Side-chain edits in a nanobody designed against a Pseudomonas Knr4/Smi1-like protein

The target was a Knr4/Smi1-like domain-containing protein from Pseudomonas, possibly a single domain of it. The site consisted largely of loops, with parts of helices and strands, and mixed acidic side chains with hydrophobic ones.

Target sequence: MSMYLDYQNAKGKGSLIDRMIPISPNDEAAIRALYPAIPADYIDFLLTVGAGEIGDAAFELYSGPVEPEEIYGDSDGVENVLLIGDDLQGYNVGYDIDTWNVVEIDPTNRRTRKVASNFESFIRALVTTYS

Starting nanobody: QVQLVESGGGLVQAGGSLRLSCAASGFSLSSDNVRWYRQAPGKEREWVAAISGSTGTQYYADSVKGRFTISRDNAKNTVYLQMNSLKPEDTAVYYCNVPDQDGSSLVQAYWGQGTQVTVSA

Backbone model:
Amino acid sequence: MSMYLDYQNAKGKGSLIDRMIPISPNDEAAIRALYPAIPADYIDFLLTVGAGEIGDAAFELYSGPVEPEEIYGDSDGVENVLLIGDDLQGYNVGYDIDTWNVVEIDPTNRRTRKVASNFESFIRALVTTYS
Amino acid sequence: QVQLVESGGGLVQAGGSLRLSCAASGFSLSSDNVRWYRQAPGKEREWVAAISGSTGTQYYADSVKGRFTISRDNAKNTVYLQMNSLKPEDTAVYYCNVPDQDGSSLVQAYWGQGTQVTVSA
């Protein structure tokens, strides 16, 4: 049973998550093959609510984790991070793969700051903030 | 085949202008958030600008505000970066990027090959 039934019920009714598109079971399988420890609350959200833009360009949640090299061209200072989205203003959000805390990455120095202990807490706080 | 192709780079004198293009094939940019990055030799890749797919809101790094303009032409499936008042420190390879691959079996970010911009003193 999904932990996001409230969001699923709100979809299509003028909510911040209306534009989000669920990933496919094939996408889920690809993610789990690459990252077997990926947290279930993140995958549940991608499968049942989706990926893409939250609100009026407040944040973009990627359809799967992205290696730091794909965004930064290298992983210096962020070797333990998997990126999951960004704010369209240079700040990425990702997982610290040692702890699976959600962190924000400052683009000017690549320092990380914990923003939540898990994805569910992160995403619910984000949606509440921009409501 | 899914591709982003950057073009429009070149050699210009300081104070000059260039318009970069980021053209997509194999997928639509019309609802995607598109980001421009640049990377000078021996430096970290730096975020430059972004445009929202849903609202058209434009975002700029402090170093380029007032000089660069990002825009979107959905009919041409292309995002542009108009670069005015160019400075030698703008010299870099410029990349456009869409990290999300909606409608694809891949979860990896899309990157183009980049386009070189060289600004001479």

The starting nanobody met the target through its three binding loops (CDR1, CDR2 and CDR3) and part of its framework. Residues are numbered sequentially along each chain, not by an antibody scheme. Each variant was compared with the reference, meaning the best design up to that point. All structures and effects on binding were computed, so they are plausible estimates and not measurements.

Changing asparagine 97 to glycine, at the base of CDR3, was predicted to destabilize the complex severely. Asn97 had only grazed the target's Glu70 and Ile71, yet the variant could not be placed reliably on the target. Those slight contacts did not explain the loss, and glycine may instead have loosened the loop.

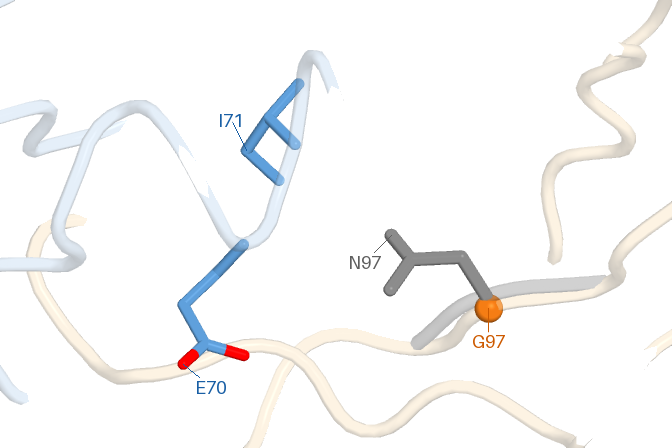
Asparagine 97 to glycine, overlaid on the earlier pose near target Glu70 and Ile71, with the old side chain gray, the new residue orange and target residues blue. Here and below, any dashes link polar atoms that lie close in one sampled model; some don't hold up in repeat predictions, and the text doesn't count them.

Proline 99 to glutamate, also in CDR3, gave a poorer predicted binder. Both residues rested against the target's Tyr62 and Ile71, so the likely cost was placing a charge on a largely nonpolar patch.

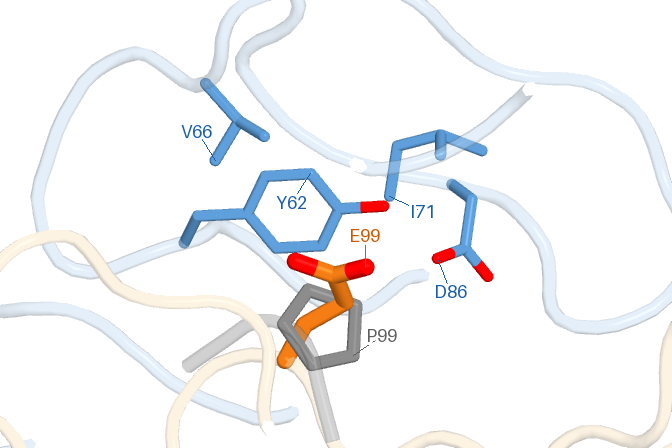
Proline 99 to glutamate, with target Tyr62, Val66, Ile71 and Asp86.

With the edit of valine 107 to proline in CDR3, predicted affinity increased. Valine had touched only the target's Gly64, whereas proline lay against Ser63, Gly64 and Val66. Its ring probably fitted this target loop more closely while stiffening CDR3. The variant became the reference.

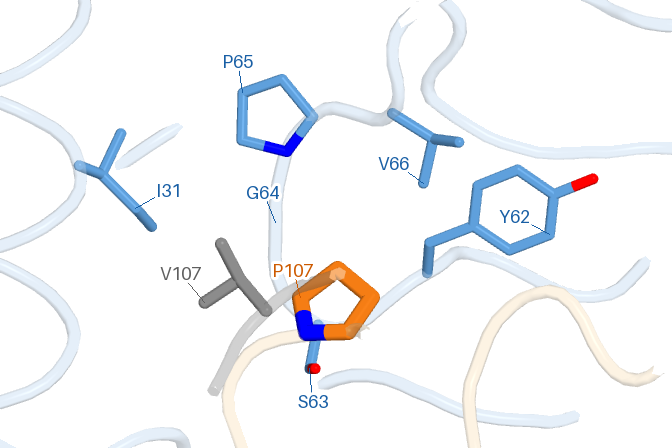
Valine 107 to proline, with target Ser63, Gly64 and Val66.

Proline 99 to valine was predicted to boost binding and was also carried forward. Valine kept the contact with target Tyr62 but not Ile71, and the backbone of binder Ala109 gained a hydrogen bond to target Glu70, although a few contacts elsewhere disappeared. Valine may have let the loop settle differently while keeping the position nonpolar.

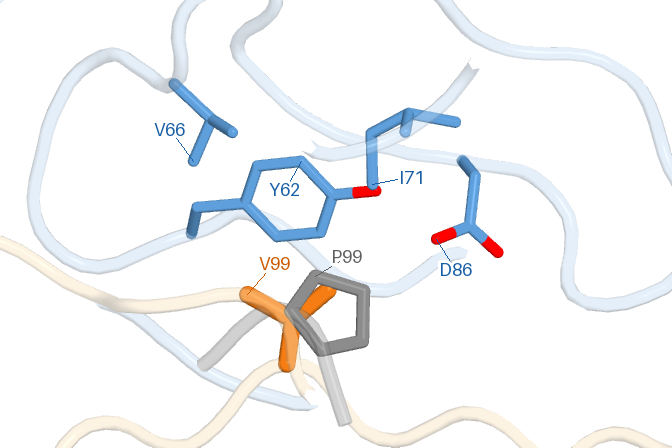
Proline 99 to valine, with target Tyr62 and Ile71.

The variant changing glutamine 108 to serine in CDR3 outperformed the reference in silico and replaced it. Either residue merely brushed the target's Glu70, while binder Tyr59 traded a hydrogen bond to the backbone of target Ala57 for contact with Ala58. These changes offered no clear explanation.

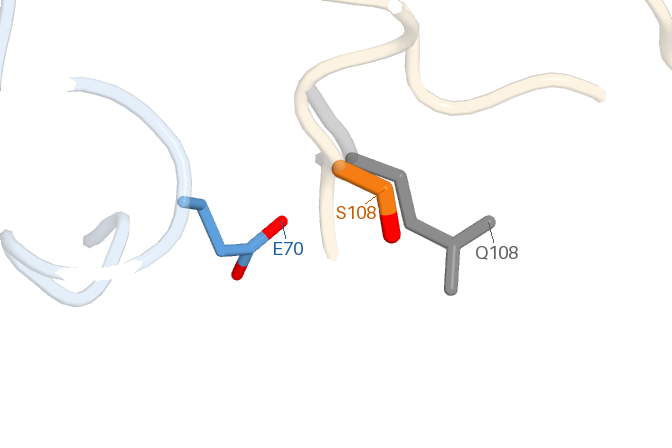
Glutamine 108 to serine, beside target Glu70.

Leucine 106 to tyrosine in CDR3 was predicted to diminish binding greatly. Leucine had nestled against Ala30, Ile31 and Leu34 on a target helix. Tyrosine kept the latter two and reached target Pro65, hydrogen bonding to its backbone, but lost Ala30. The larger, more polar ring probably suited this aliphatic surface less well.

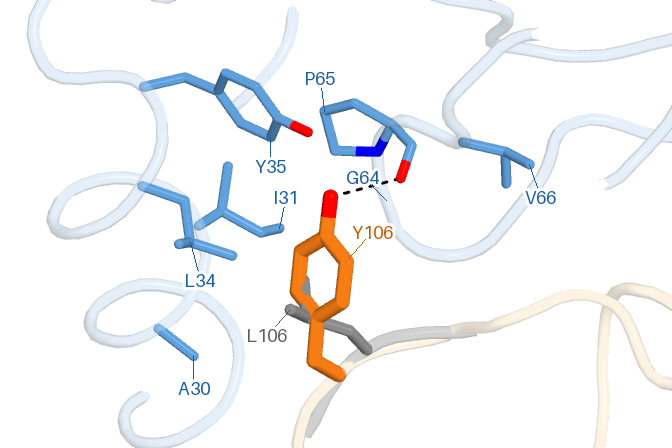
Leucine 106 to tyrosine, with target Ala30, Ile31, Leu34 and Pro65.

In CDR1, arginine 35 to tyrosine made a far poorer predicted binder. Arginine had formed salt bridges with the target's Glu60 and Asp86. Tyrosine hydrogen bonded to Asp86 and touched target Leu88, but a neutral side chain apparently could not replace a positive charge between two carboxylates.

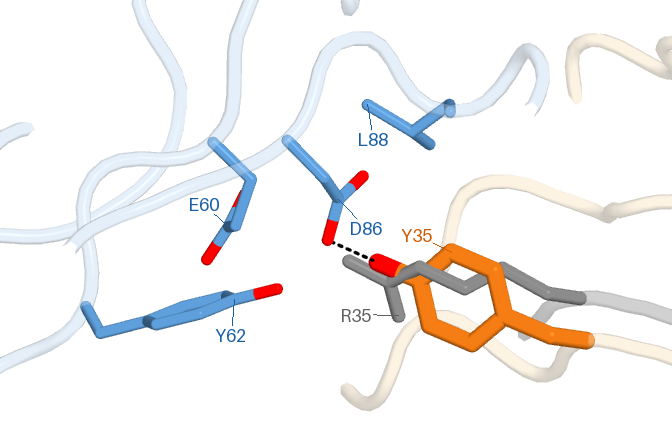
Arginine 35 to tyrosine, with target Glu60, Asp86 and Leu88.

Serine 54 to glutamate in CDR2 left predicted affinity about the same and was not retained. A hydrogen bond to target Glu53 gave way to a salt bridge with target Arg19. The new carboxylate also lay against Glu53, so attraction and repulsion may have cancelled.

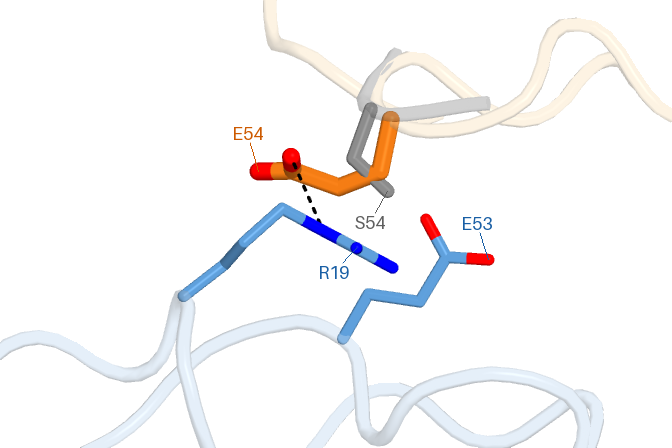
Serine 54 to glutamate, with target Arg19 and Glu53.

When valine 99 was changed to alanine, predicted affinity decreased sharply. Alanine still reached the target's Tyr62, but binder Asp100 now sat near the like charge of target Glu60, and binder Gln101 lost its hydrogen bond to target Asp27. Valine's bulk may have held the neighbouring loop residues in place.

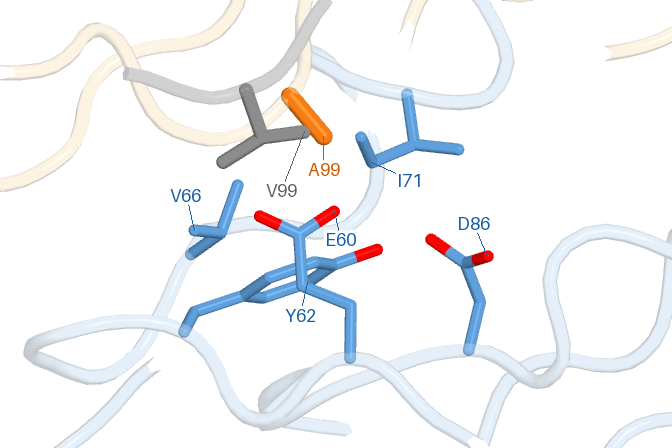
Valine 99 to alanine, with target Glu60, Tyr62 and Ile71.

Glutamine 101 to arginine in CDR3 performed on a par with the reference in silico and was set aside. Hydrogen bonds to the target's Asp27 and Ser63 were replaced by a salt bridge with Asp27, seemingly an even exchange.

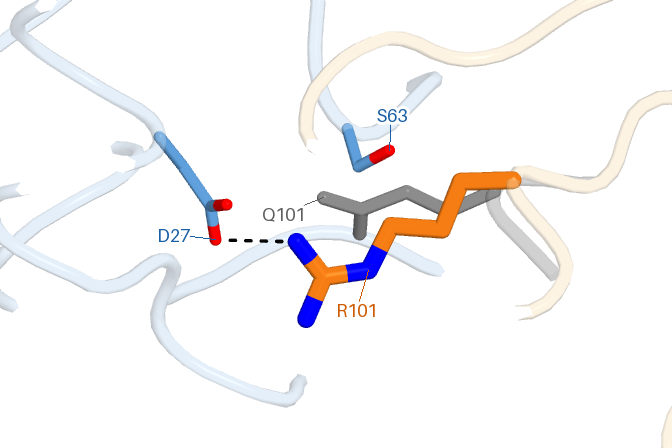
Glutamine 101 to arginine, with target Asp27 and Ser63.

Asparagine 33 to arginine in CDR1 was predicted to destabilize the complex strongly. Asparagine had hydrogen bonded to target Glu60 and touched Leu88. Arginine kept the Leu88 contact, reached target Glu53 and formed a salt bridge with Glu60, so the contacts alone did not account for the result. Crowding beside the binder's Arg35, already paired with Glu60, was one possible cause.

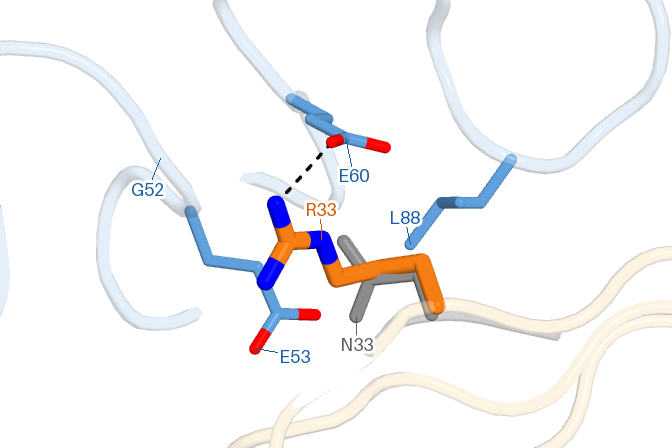
Asparagine 33 to arginine, with target Glu53, Glu60 and Leu88.

The variant changing valine 99 to glutamate underperformed in silico by a wide margin. Contact with target Tyr62 persisted, but the nanobody shifted and its framework Trp47 lost hold of target Leu88. As with the earlier glutamate here, a negative charge seemed ill suited to a nonpolar patch near acidic target residues.

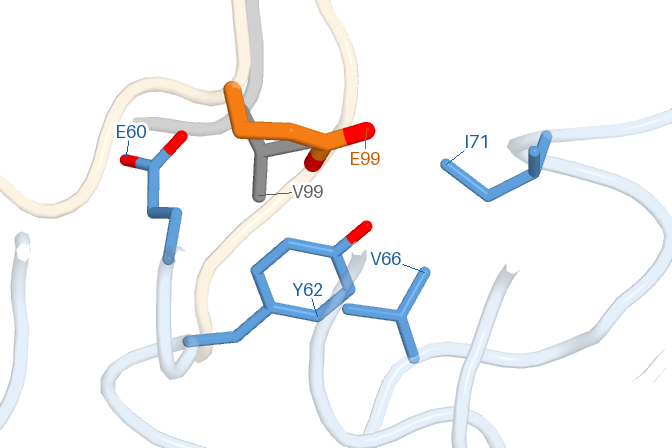
Valine 99 to glutamate, with target Glu60, Tyr62, Val66 and Ile71.

Tyrosine 59 to glycine in CDR2 made little difference to predicted binding, and the reference stood. The ring had lain against the target's Ala58, Leu88 and Gln89, whereas glycine scarcely reached the latter two. New contacts elsewhere, including binder Arg45 against target Tyr72, may have compensated.

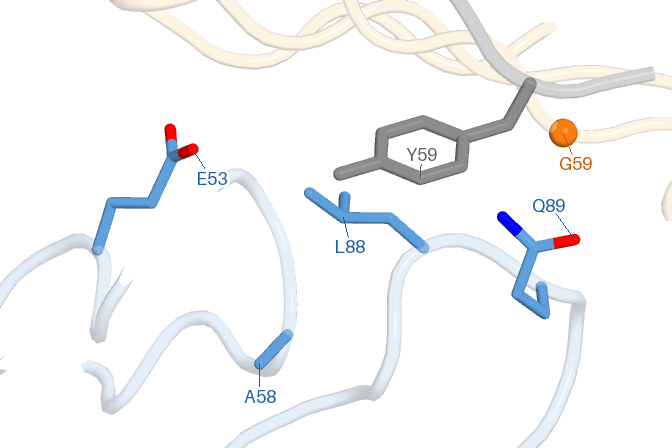
Tyrosine 59 to glycine, with target Ala58, Leu88 and Gln89.

Proline 107 to glutamine yielded a much poorer predicted binder. Proline's contacts with the target's Ser63, Gly64 and Val66 vanished, and glutamine found no lasting partner. The binder's adjacent Leu106 also lost target Ile31, suggesting that proline had helped to position its neighbour.

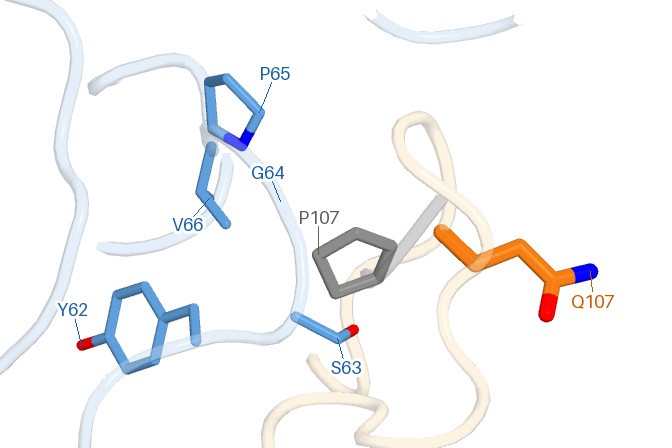
Proline 107 to glutamine, with target Ser63, Gly64 and Val66.

After the edit of glutamine 101 to lysine, predicted affinity was essentially unchanged, and glutamine stayed. Like arginine, lysine formed a salt bridge with target Asp27 and gave up the hydrogen bond to target Ser63, again with no apparent net benefit.

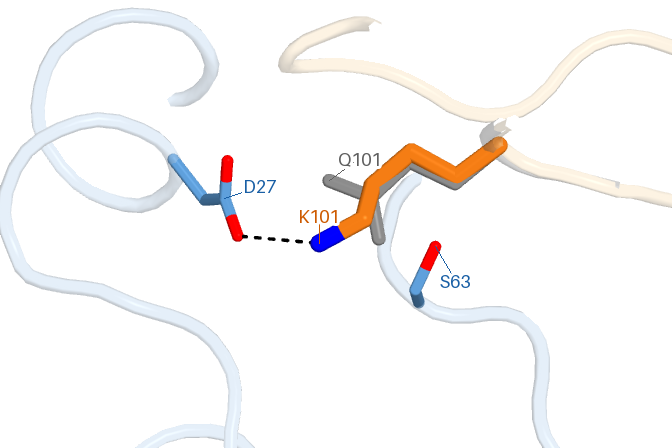
Glutamine 101 to lysine, with target Asp27 and Ser63.

Proline 107 to tyrosine was predicted to diminish binding substantially. Despite its size, tyrosine made no consistent contact with the target, abandoning the Ser63, Gly64 and Val66 surface that proline had covered. Together with the valine and glutamine results, this suggested that compact shape and backbone restraint mattered more here than bulk.

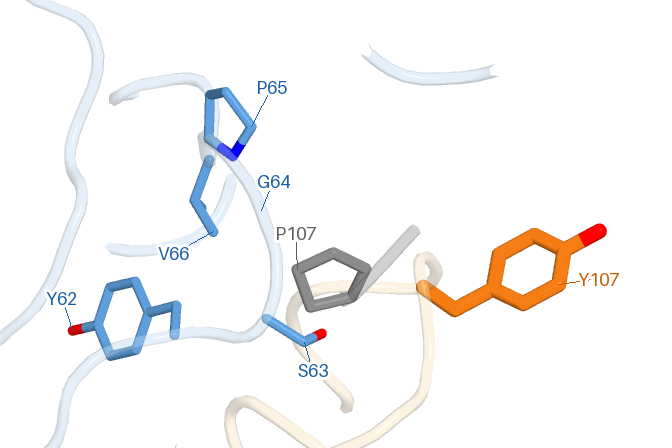
Proline 107 to tyrosine, with the target loop from Tyr62 to Val66.

The best design overall combined valine 107 to proline, proline 99 to valine and glutamine 108 to serine, all in CDR3. It was a far better predicted binder than the starting nanobody, and its interface was modelled with confidence.

Final nanobody: QVQLVESGGGLVQAGGSLRLSCAASGFSLSSDNVRWYRQAPGKEREWVAAISGSTGTQYYADSVKGRFTISRDNAKNTVYLQMNSLKPEDTAVYYCNVVDQDGSSLPSAYWGQGTQVTVSA

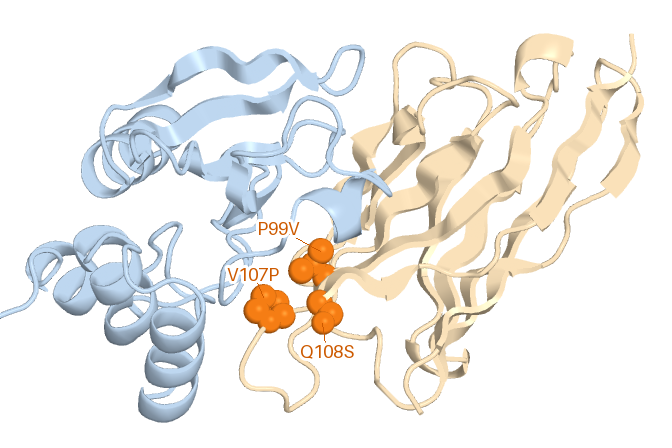
The final complex, with the target pale blue, the binder pale orange and side chains that differ from the start as orange spheres.

Against this target, the predictions favored a CDR3 with closely fitted nonpolar side chains: valine at 99 against target Tyr62, leucine at 106 on the helix bearing Ala30, Ile31 and Leu34, and proline at 107 along the target loop from Ser63 to Val66. Asparagine at 97 and serine at 108 were preferred despite making little contact. In CDR1, they favored a positive Arg35 bridging the target's Glu60 and Asp86, with a small, neutral Asn33 beside it. The binder's framework Trp47 and Trp111 covered target Leu88 and Ile71, respectively, but were never varied.

Binder positions 54, 59 and 101 tolerated the replacements tried, and added salt bridges did not in themselves raise predicted affinity. The predictions argued against glycine at 97, glutamate or alanine at 99, tyrosine at 35 or 106, and long or bulky side chains at 33 or 107.